Engineer: The target is an acyl carrier protein from Micromonosporaceae: MNRPDVTAYLQRVITERLGRPVGMGDTLLDQTGFDSLAIVAVIDRVETDLGLEMDPDLLVPETFTDLGTLTEAVCRSDSRGTT

The starting nanobody, numbered sequentially rather than by an antibody scheme, is: EVQLVESGGGLVQPGGSLRLSCAASGVTGRVLKSGWFRQAPGKGREFVATHSLLTSSGRTNYADSVKGRFTISRDNAGNSVYLQMNSLRAEDTAVYYCLFLILIGGSIFGLGVYWGQGTQVTVSS

In silico complex, binder last:
């Protein structure tokens, strides 16, 4: 998936989880309901739906700051996680 | 403090088997995922297998290069993860690292990835 497709996918997943829309300007960690359990669910959803293993070194709180940082982590994991 | 100790590596002939073990001590939170990565000389660290408890049913995932030959398992009573490696080949030669993803407390800032020191697996005639 290219970067815009990853961003759109992540926006959809997080919107579904929170029950309200999120945008590129939102700090995800400030959103009510985006706690450690939500982050765990997002990691699981990404790995299952995209068929990849997230780079463990990117599974840090900073990665979940906003859609941009999360998109970057997924894209880096996709390029490193092939086979 | 969380500490991981790998064991079970060694020298084995092609076609042989090894069983790797990784014991986690000092775990005071929830183990969300455990698994194995490996690094061959001159290459980056690559994914081998994970056992995920991110969902209640659990999920295993394997690199395509090891599917059907390697099996990951967990000790439900302890914080140990295992890798049964069968039908070993020269290309499996690497340092194998276990990892644990652990959430301590209810905050995202208690999320951490812990790596073992590594155990050498050498597959050679």
């Amino acid at each position: 998936m290219n970067r815009p497709d990853v961003t759109a996918y992540l926006q959809r997943v997080i919107t579904e989880r929170l029950g309200r829309p999120v945008g590129m300007g939102d700090t995800l960690l400030d959103q009510t309901g985006f706690d450690s359990l939500a982050i765990v669910a997002v990691i699981d959803r990404v790995e299952t739906d995209l068929g990849l293993e997230m780079d463990p070194d990117l599974l840090v709180p900073e990665t979940f700051t906003d859609l941009g940082t999360l998109t970057e982590a997924v894209c880096r994991s996709d390029s490193r996680g092939t086979t | 403090e969380v500490q991981l100790v790998e064991s079970g590596g060694g020298l084995v002939q092609p076609g042989g088997s090894l069983r790797l073990s990784c014991a986690a001590s000092g775990v005071t939170g929830r183990v969300l995922k455990s698994g194995w990565f490996r690094q061959a000389p001159g290459k980056g660290r690559e994914f081998v297998a994970t056992h995920s408890l991110l969902t209640s049913s659990g999920r295993t995932n394997y690199a395509d290069s090891v599917k059907g030959r390697f099996t990951i398992s967990r000790d439900n009573a302890g914080n140990s993860v295992y890798l049964q490696m069968n039908s070993l080949r020269a290309e499996d030669t690497a340092v194998y690292y276990c990892l644990f993803l652990i959430l301590i407390g209810g905050s995202i800032f208690g999320l951490g990835v812990y790596w073992g020191q590594g155990t050498q697996v050498t597959v050679s005639s």

Analyst: All structures and binding effects here are computed estimates that only experiments could confirm.

Engineer: Binder K33, in CDR1, forms salt bridges with target E47 and E53. Does K33R outperform the starting design?

Analyst: No, it is predicted to underperform, so K33 stays. Arginine keeps both bridges, but binder F47 leaves target E53 and binder W115 loses its hydrogen bond to target D57. The larger charged group may unsettle the fit.

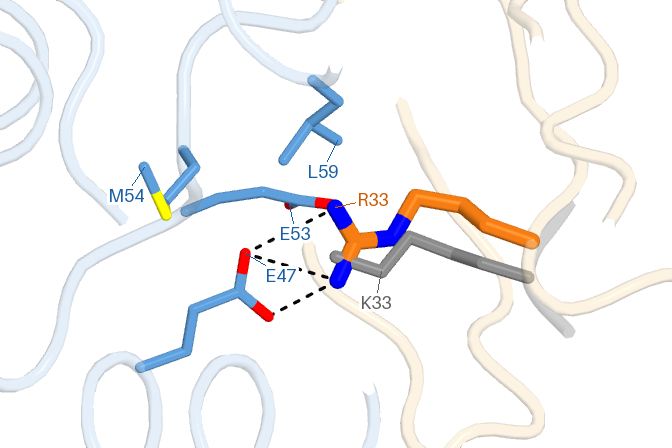
K33R near target E47 and E53, with the old side chain gray, the new one orange and target residues blue. In every panel, a dashed line is a polar contact in that particular model; the text goes by what most predictions agree on, which may be fewer bonds.

Engineer: Binder L54, in CDR2, rests against V40, I43 and D44 on a target helix. How would L54K change engagement?

Analyst: It weakens predicted engagement. Lysine finds no lasting contact, even with acidic D44 nearby, so the loss of leucine's nonpolar packing probably goes uncompensated.

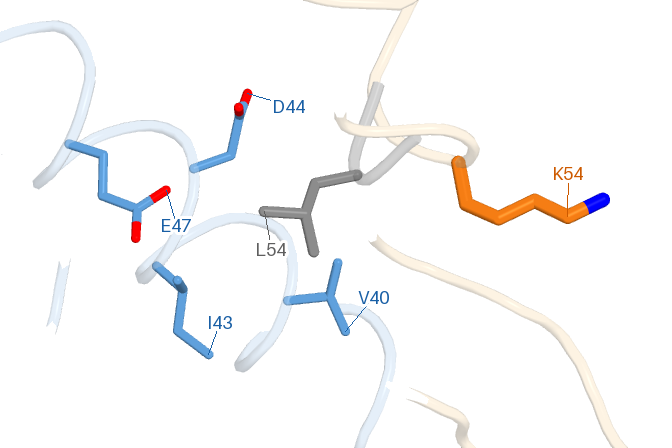
L54K beside target V40, I43, D44 and E47.

Engineer: L54K/R59Q pairs that swap with one at CDR2's R59, which bridges to target D44 and E47 and hydrogen-bonds to T48. Stronger or weaker?

Analyst: Far weaker in the predictions, with no reliable placement on the target. It fares worse than L54K alone, suggesting that arginine's polar contacts help hold this helix.

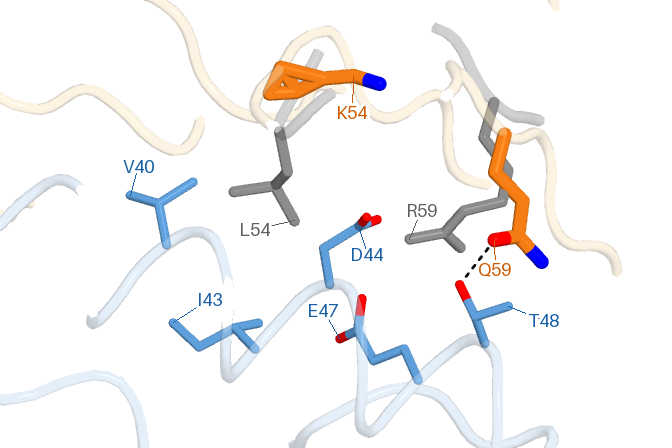
L54K/R59Q with target V40, I43, D44, E47 and T48.

Engineer: Binder T50 in CDR2 touches and hydrogen-bonds to target E53, while L99 in CDR3 lies against target P56. Does T50L/L99K reduce affinity?

Analyst: Yes, predicted affinity falls sharply, and the bound arrangement is uncertain. Losing a hydroxyl beside glutamate or putting a charge against proline could each be responsible.

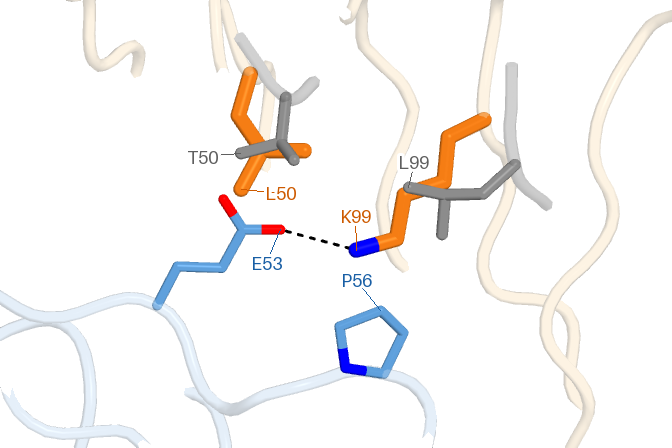
T50L/L99K with target E53 and P56.

Engineer: Binder G105, in CDR3, has no stable target contact. Is G105D favourable for binding?

Analyst: Yes, it is predicted to be favourable, and this becomes the working design. The aspartate makes no lasting contact either, but binder F109 adds packing against target I39, L59 and V60, while binder T55, L103 and I108 give up some of theirs. Replacing flexible glycine may shift the loop and seat F109 better.

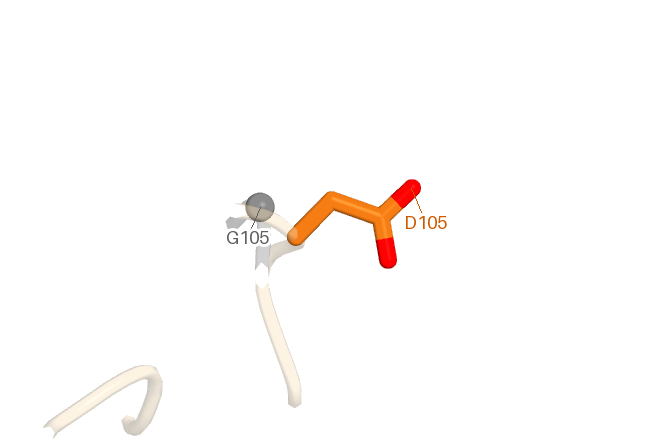
G105D, with no target residue close enough to draw.

Engineer: Binder T55 in CDR2 only grazes target D44, and I108 in CDR3 now leans on target L29. Does T55S/I108D outperform the working design?

Analyst: Yes, it is modelled to bind better, and both swaps carry forward. S55 still grazes target D44, while D108 makes a hydrogen bond involving backbone with target S36. That bond may help, though neither swap is tested alone.

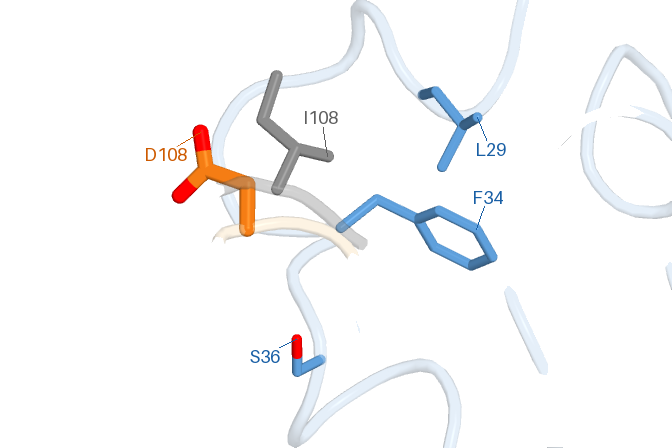
I108D near target L29, F34 and S36.

Engineer: Binder S56, in CDR2, has no regular partner on the target. How would S56D change engagement?

Analyst: Predicted engagement is about unchanged, so serine stays. Aspartate also finds no partner, which probably explains why its charge matters little.

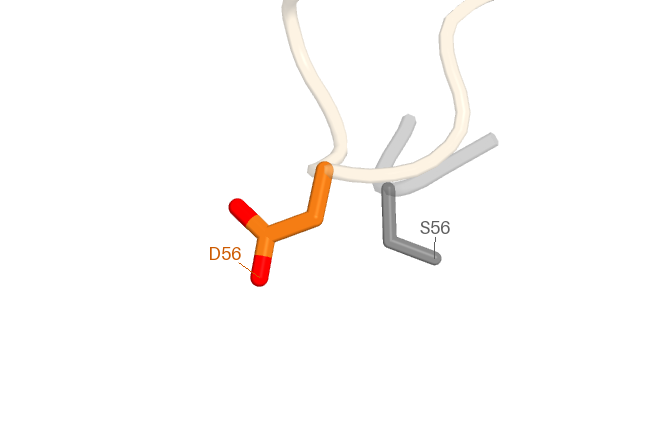
S56D, with no target residue within drawing range.

Engineer: Binder V31, in CDR1, also lacks a lasting contact. Is V31I a stronger binder or a weaker one?

Analyst: Neither; it is expected to bind equivalently, and valine stays. The extra carbon apparently reaches nothing useful on the target.

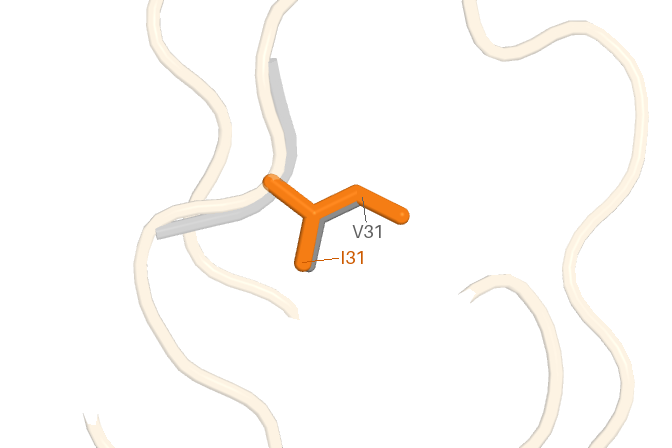
V31I, with no target residue near enough to show.

Engineer: Binder R59 holds target D44, E47 and T48, and CDR3's F109 now nestles among target I39, L59, V60, P61 and F64. Does R59L/F109I reduce affinity?

Analyst: Yes, the computed drop is large. The new leucine loses arginine's contacts. The isoleucine keeps target I39 and P61 and reaches L29, but releases L59, V60 and F64. Lost charge pairing and poorer coverage of the hydrophobic patch could both contribute.

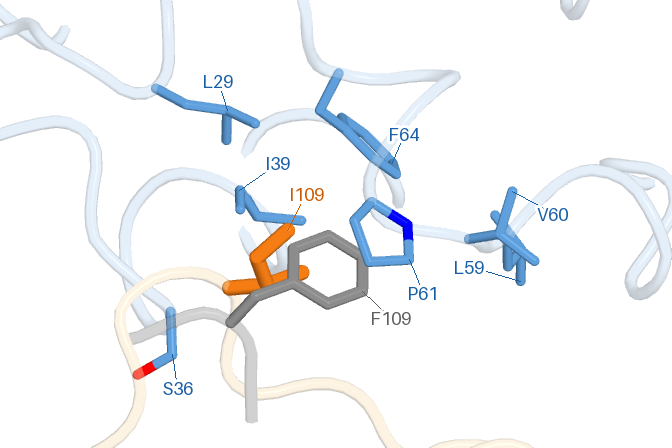
F109I among target L29, I39, L59, V60, P61 and F64.

Engineer: Binder T50 touches and hydrogen-bonds to target E53, and binder D108 bonds to target S36. Is T50S/D108T favourable?

Analyst: No, the prediction is unfavourable. Both positions still hydrogen-bond to their partners, but serine lacks threonine's packing against E53, and binder framework R45 loses a salt bridge to target D57. The missing methyl may matter, though the swaps cannot be separated.

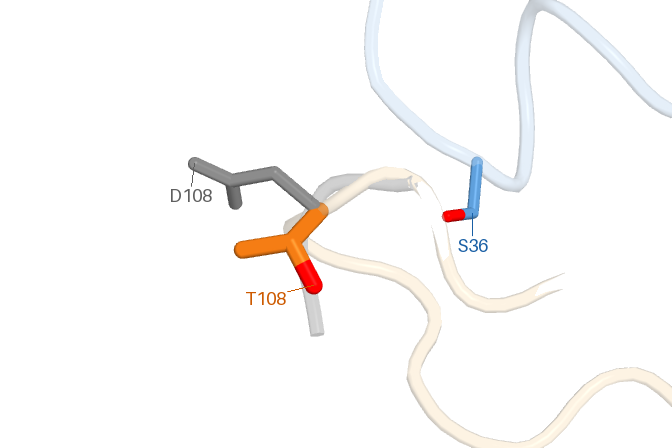
D108T beside target S36.

Engineer: Binder L111, in CDR3, just brushes target I39, V40 and I43. Does L111F outperform the working design?

Analyst: No, it is predicted to underperform. The ring settles against target I39 and V40, but binder W115 loses its hydrogen bond and packing with target D57. Extra bulk here may displace another part of the interface.

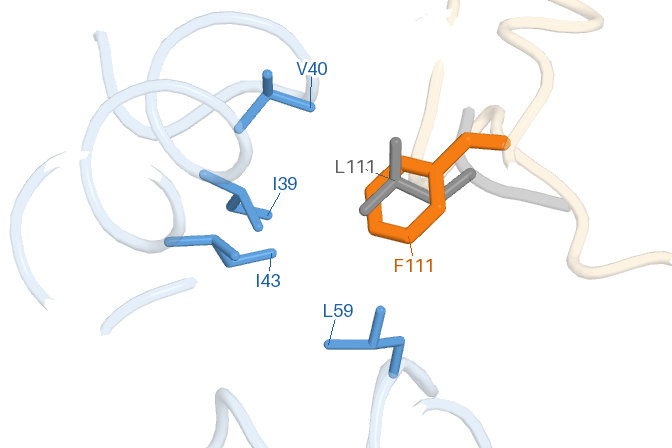
L111F with target I39, V40, I43 and L59.

Engineer: Binder K33 pairs with target E47 and E53, while CDR3's S107 skims target S36. How would K33M/S107N change engagement?

Analyst: It greatly weakens modelled engagement, leaving no dependable bound structure. Removing the positive charge between the glutamates is a plausible cause, although S107N may contribute.

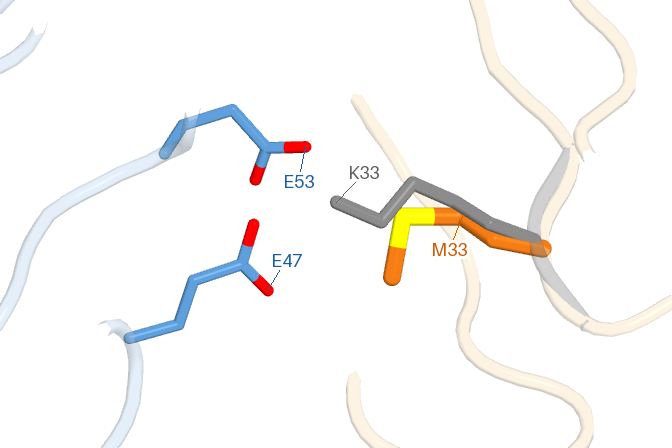
K33M laid onto the earlier design's pose, with target E47 and E53.

Engineer: Binder L54 sits against target V40 and D44, and binder F109 covers the hydrophobic patch around target V60. Is L54R/F109R stronger or weaker?

Analyst: Much weaker, by prediction. R54 keeps leucine's contacts, but R109 leaves the patch for target L29 and S36. Binder L101 and V113 also lose their hold on target L59 and P56, respectively. A charge probably suits that patch poorly, though this pair doesn't isolate it.

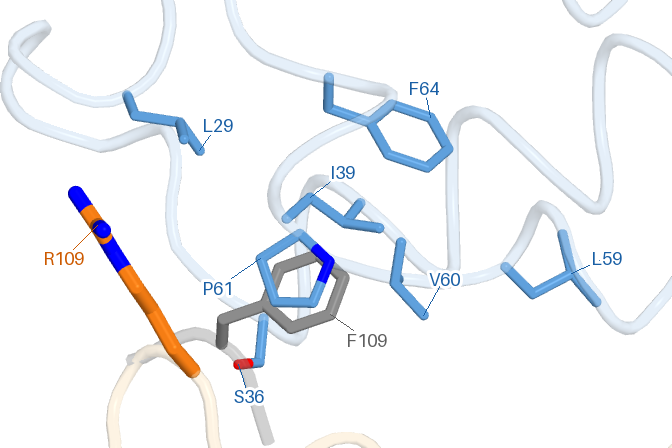
F109R with target L29, S36, I39, L59, V60, P61 and F64.

Engineer: Take binder T50 and D108 again, bonded to target E53 and S36. Does T50K/D108T reduce affinity?

Analyst: Yes, it greatly reduces predicted affinity. K50 gains salt bridges to target E47 and E53, and T108 keeps the S36 bond, but binder R59 loses target E47. Since T50S/D108T suffers less, lysine seems the poorer fit, perhaps crowding a site that binder K33 already serves.

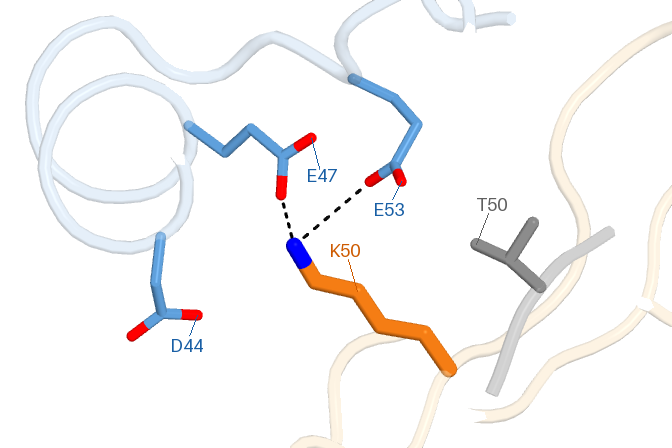
T50K near target D44, E47 and E53.

Engineer: Binder F109 fills the hydrophobic patch, while L111 lightly touches target I39, V40 and I43. Is F109W/L111Y favourable?

Analyst: No, it is computed to be unfavourable. Tryptophan keeps phenylalanine's partners, and tyrosine meets target S36, I39, V40 and L59, hydrogen-bonding to the S36 backbone. These contacts don't explain the loss, though it echoes L111F.

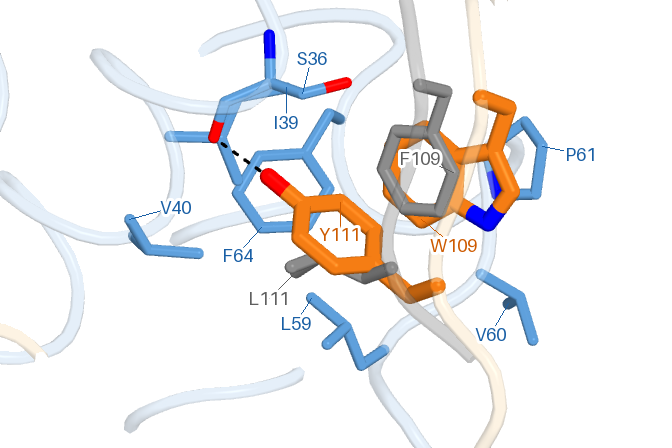
F109W/L111Y among target S36, I39, V40, L59, V60, P61 and F64.

Engineer: Binder S107 skims target S36, and L111 brushes those same nonpolar helix residues. Does S107T/L111D outperform the working design?

Analyst: No, predicted binding is far worse. T107 gains a hydrogen bond involving backbone with target S36, but D111 holds nothing. Binder L101 loses target L59, and binder F109 shifts off target P61. An acid facing a nonpolar surface is the likelier culprit, though it isn't tested alone.

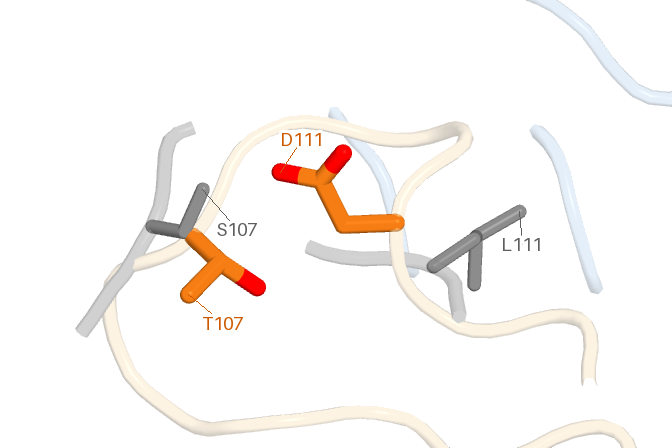
S107T/L111D with the old binder laid onto the new pose and no target residue close enough to draw.

Engineer: Binder S57 and G58, in CDR2, make no sustained target contact. How would S57I/G58P change engagement?

Analyst: It strengthens predicted engagement, and both swaps join the working design. Neither new residue gains a partner, but binder L54 regains target I43, while binder R59 loses its bridge to target E47. Proline may stiffen the loop usefully, although either swap could be responsible.

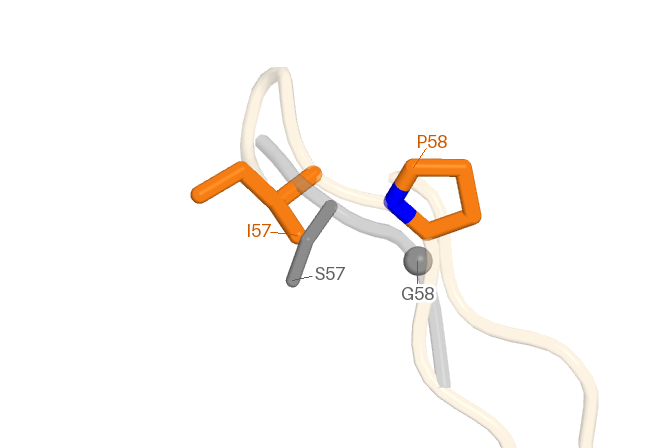
S57I/G58P, with no target residue in drawing range.

Engineer: Binder L32, in CDR1, rests on target V40. Is L32R a stronger binder or a weaker one?

Analyst: A weaker one in the predictions, so leucine stays. Arginine leaves V40 and only grazes target L37. Binder R59 recovers its bridge to target E47, but that apparently cannot repay the lost hydrophobic contact.

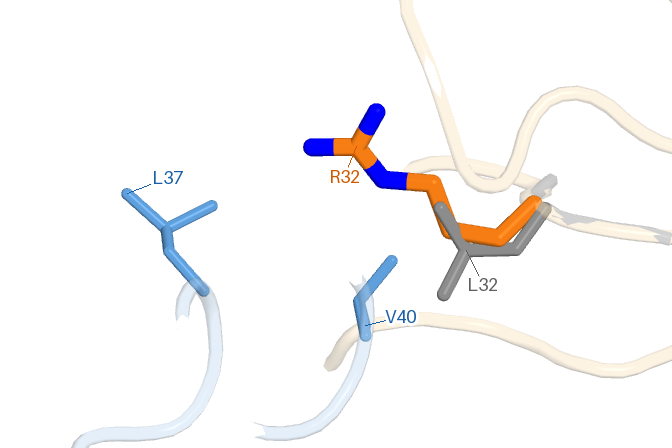
L32R beside target L37 and V40.

Engineer: Which design is best overall?

Analyst: The one carrying T55S/S57I/G58P/G105D/I108D, predicted to bind far better than the start, with a confidently modelled interface: EVQLVESGGGLVQPGGSLRLSCAASGVTGRVLKSGWFRQAPGKGREFVATHSLLSSIPRTNYADSVKGRFTISRDNAGNSVYLQMNSLRAEDTAVYYCLFLILIDGSDFGLGVYWGQGTQVTVSS

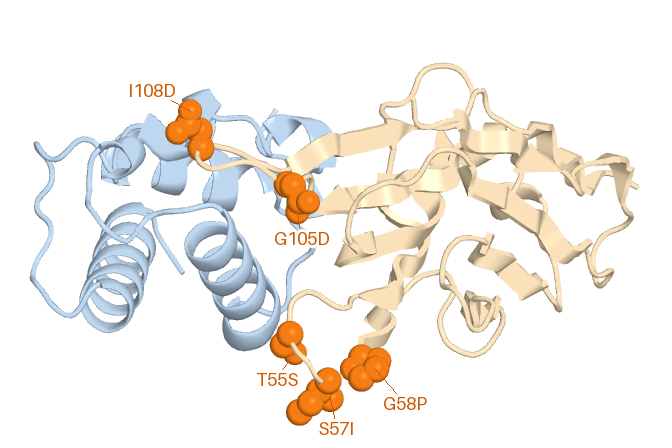
The final complex, with the target pale blue, the binder pale orange and side chains that differ from the start as orange spheres.

Engineer: What does this target want from a binder?

Analyst: The predictions favor phenylalanine at binder 109, covering target I39, L59, V60, P61 and F64, and leucines at 32 and 54 against the helix around target V40. On the acidic surface, they favor binder K33 between target E47 and E53, and probably threonine at 50 and arginine at 59, the latter ending with only its hydrogen bond to target T48. Binder F37, L99, V113 and W115 surround target P56, with W115 also bonding to target D57, while binder F47 and L101 meet target E53 and L59.

The predicted gains come from loop positions with little or no contact, or from trading a peripheral contact, with the central side chains kept. The predictions argue against charges at the nonpolar contacts, aromatic bulk at binder 111 and another lysine at binder 50. Added contacts or salt bridges do not by themselves improve predicted binding.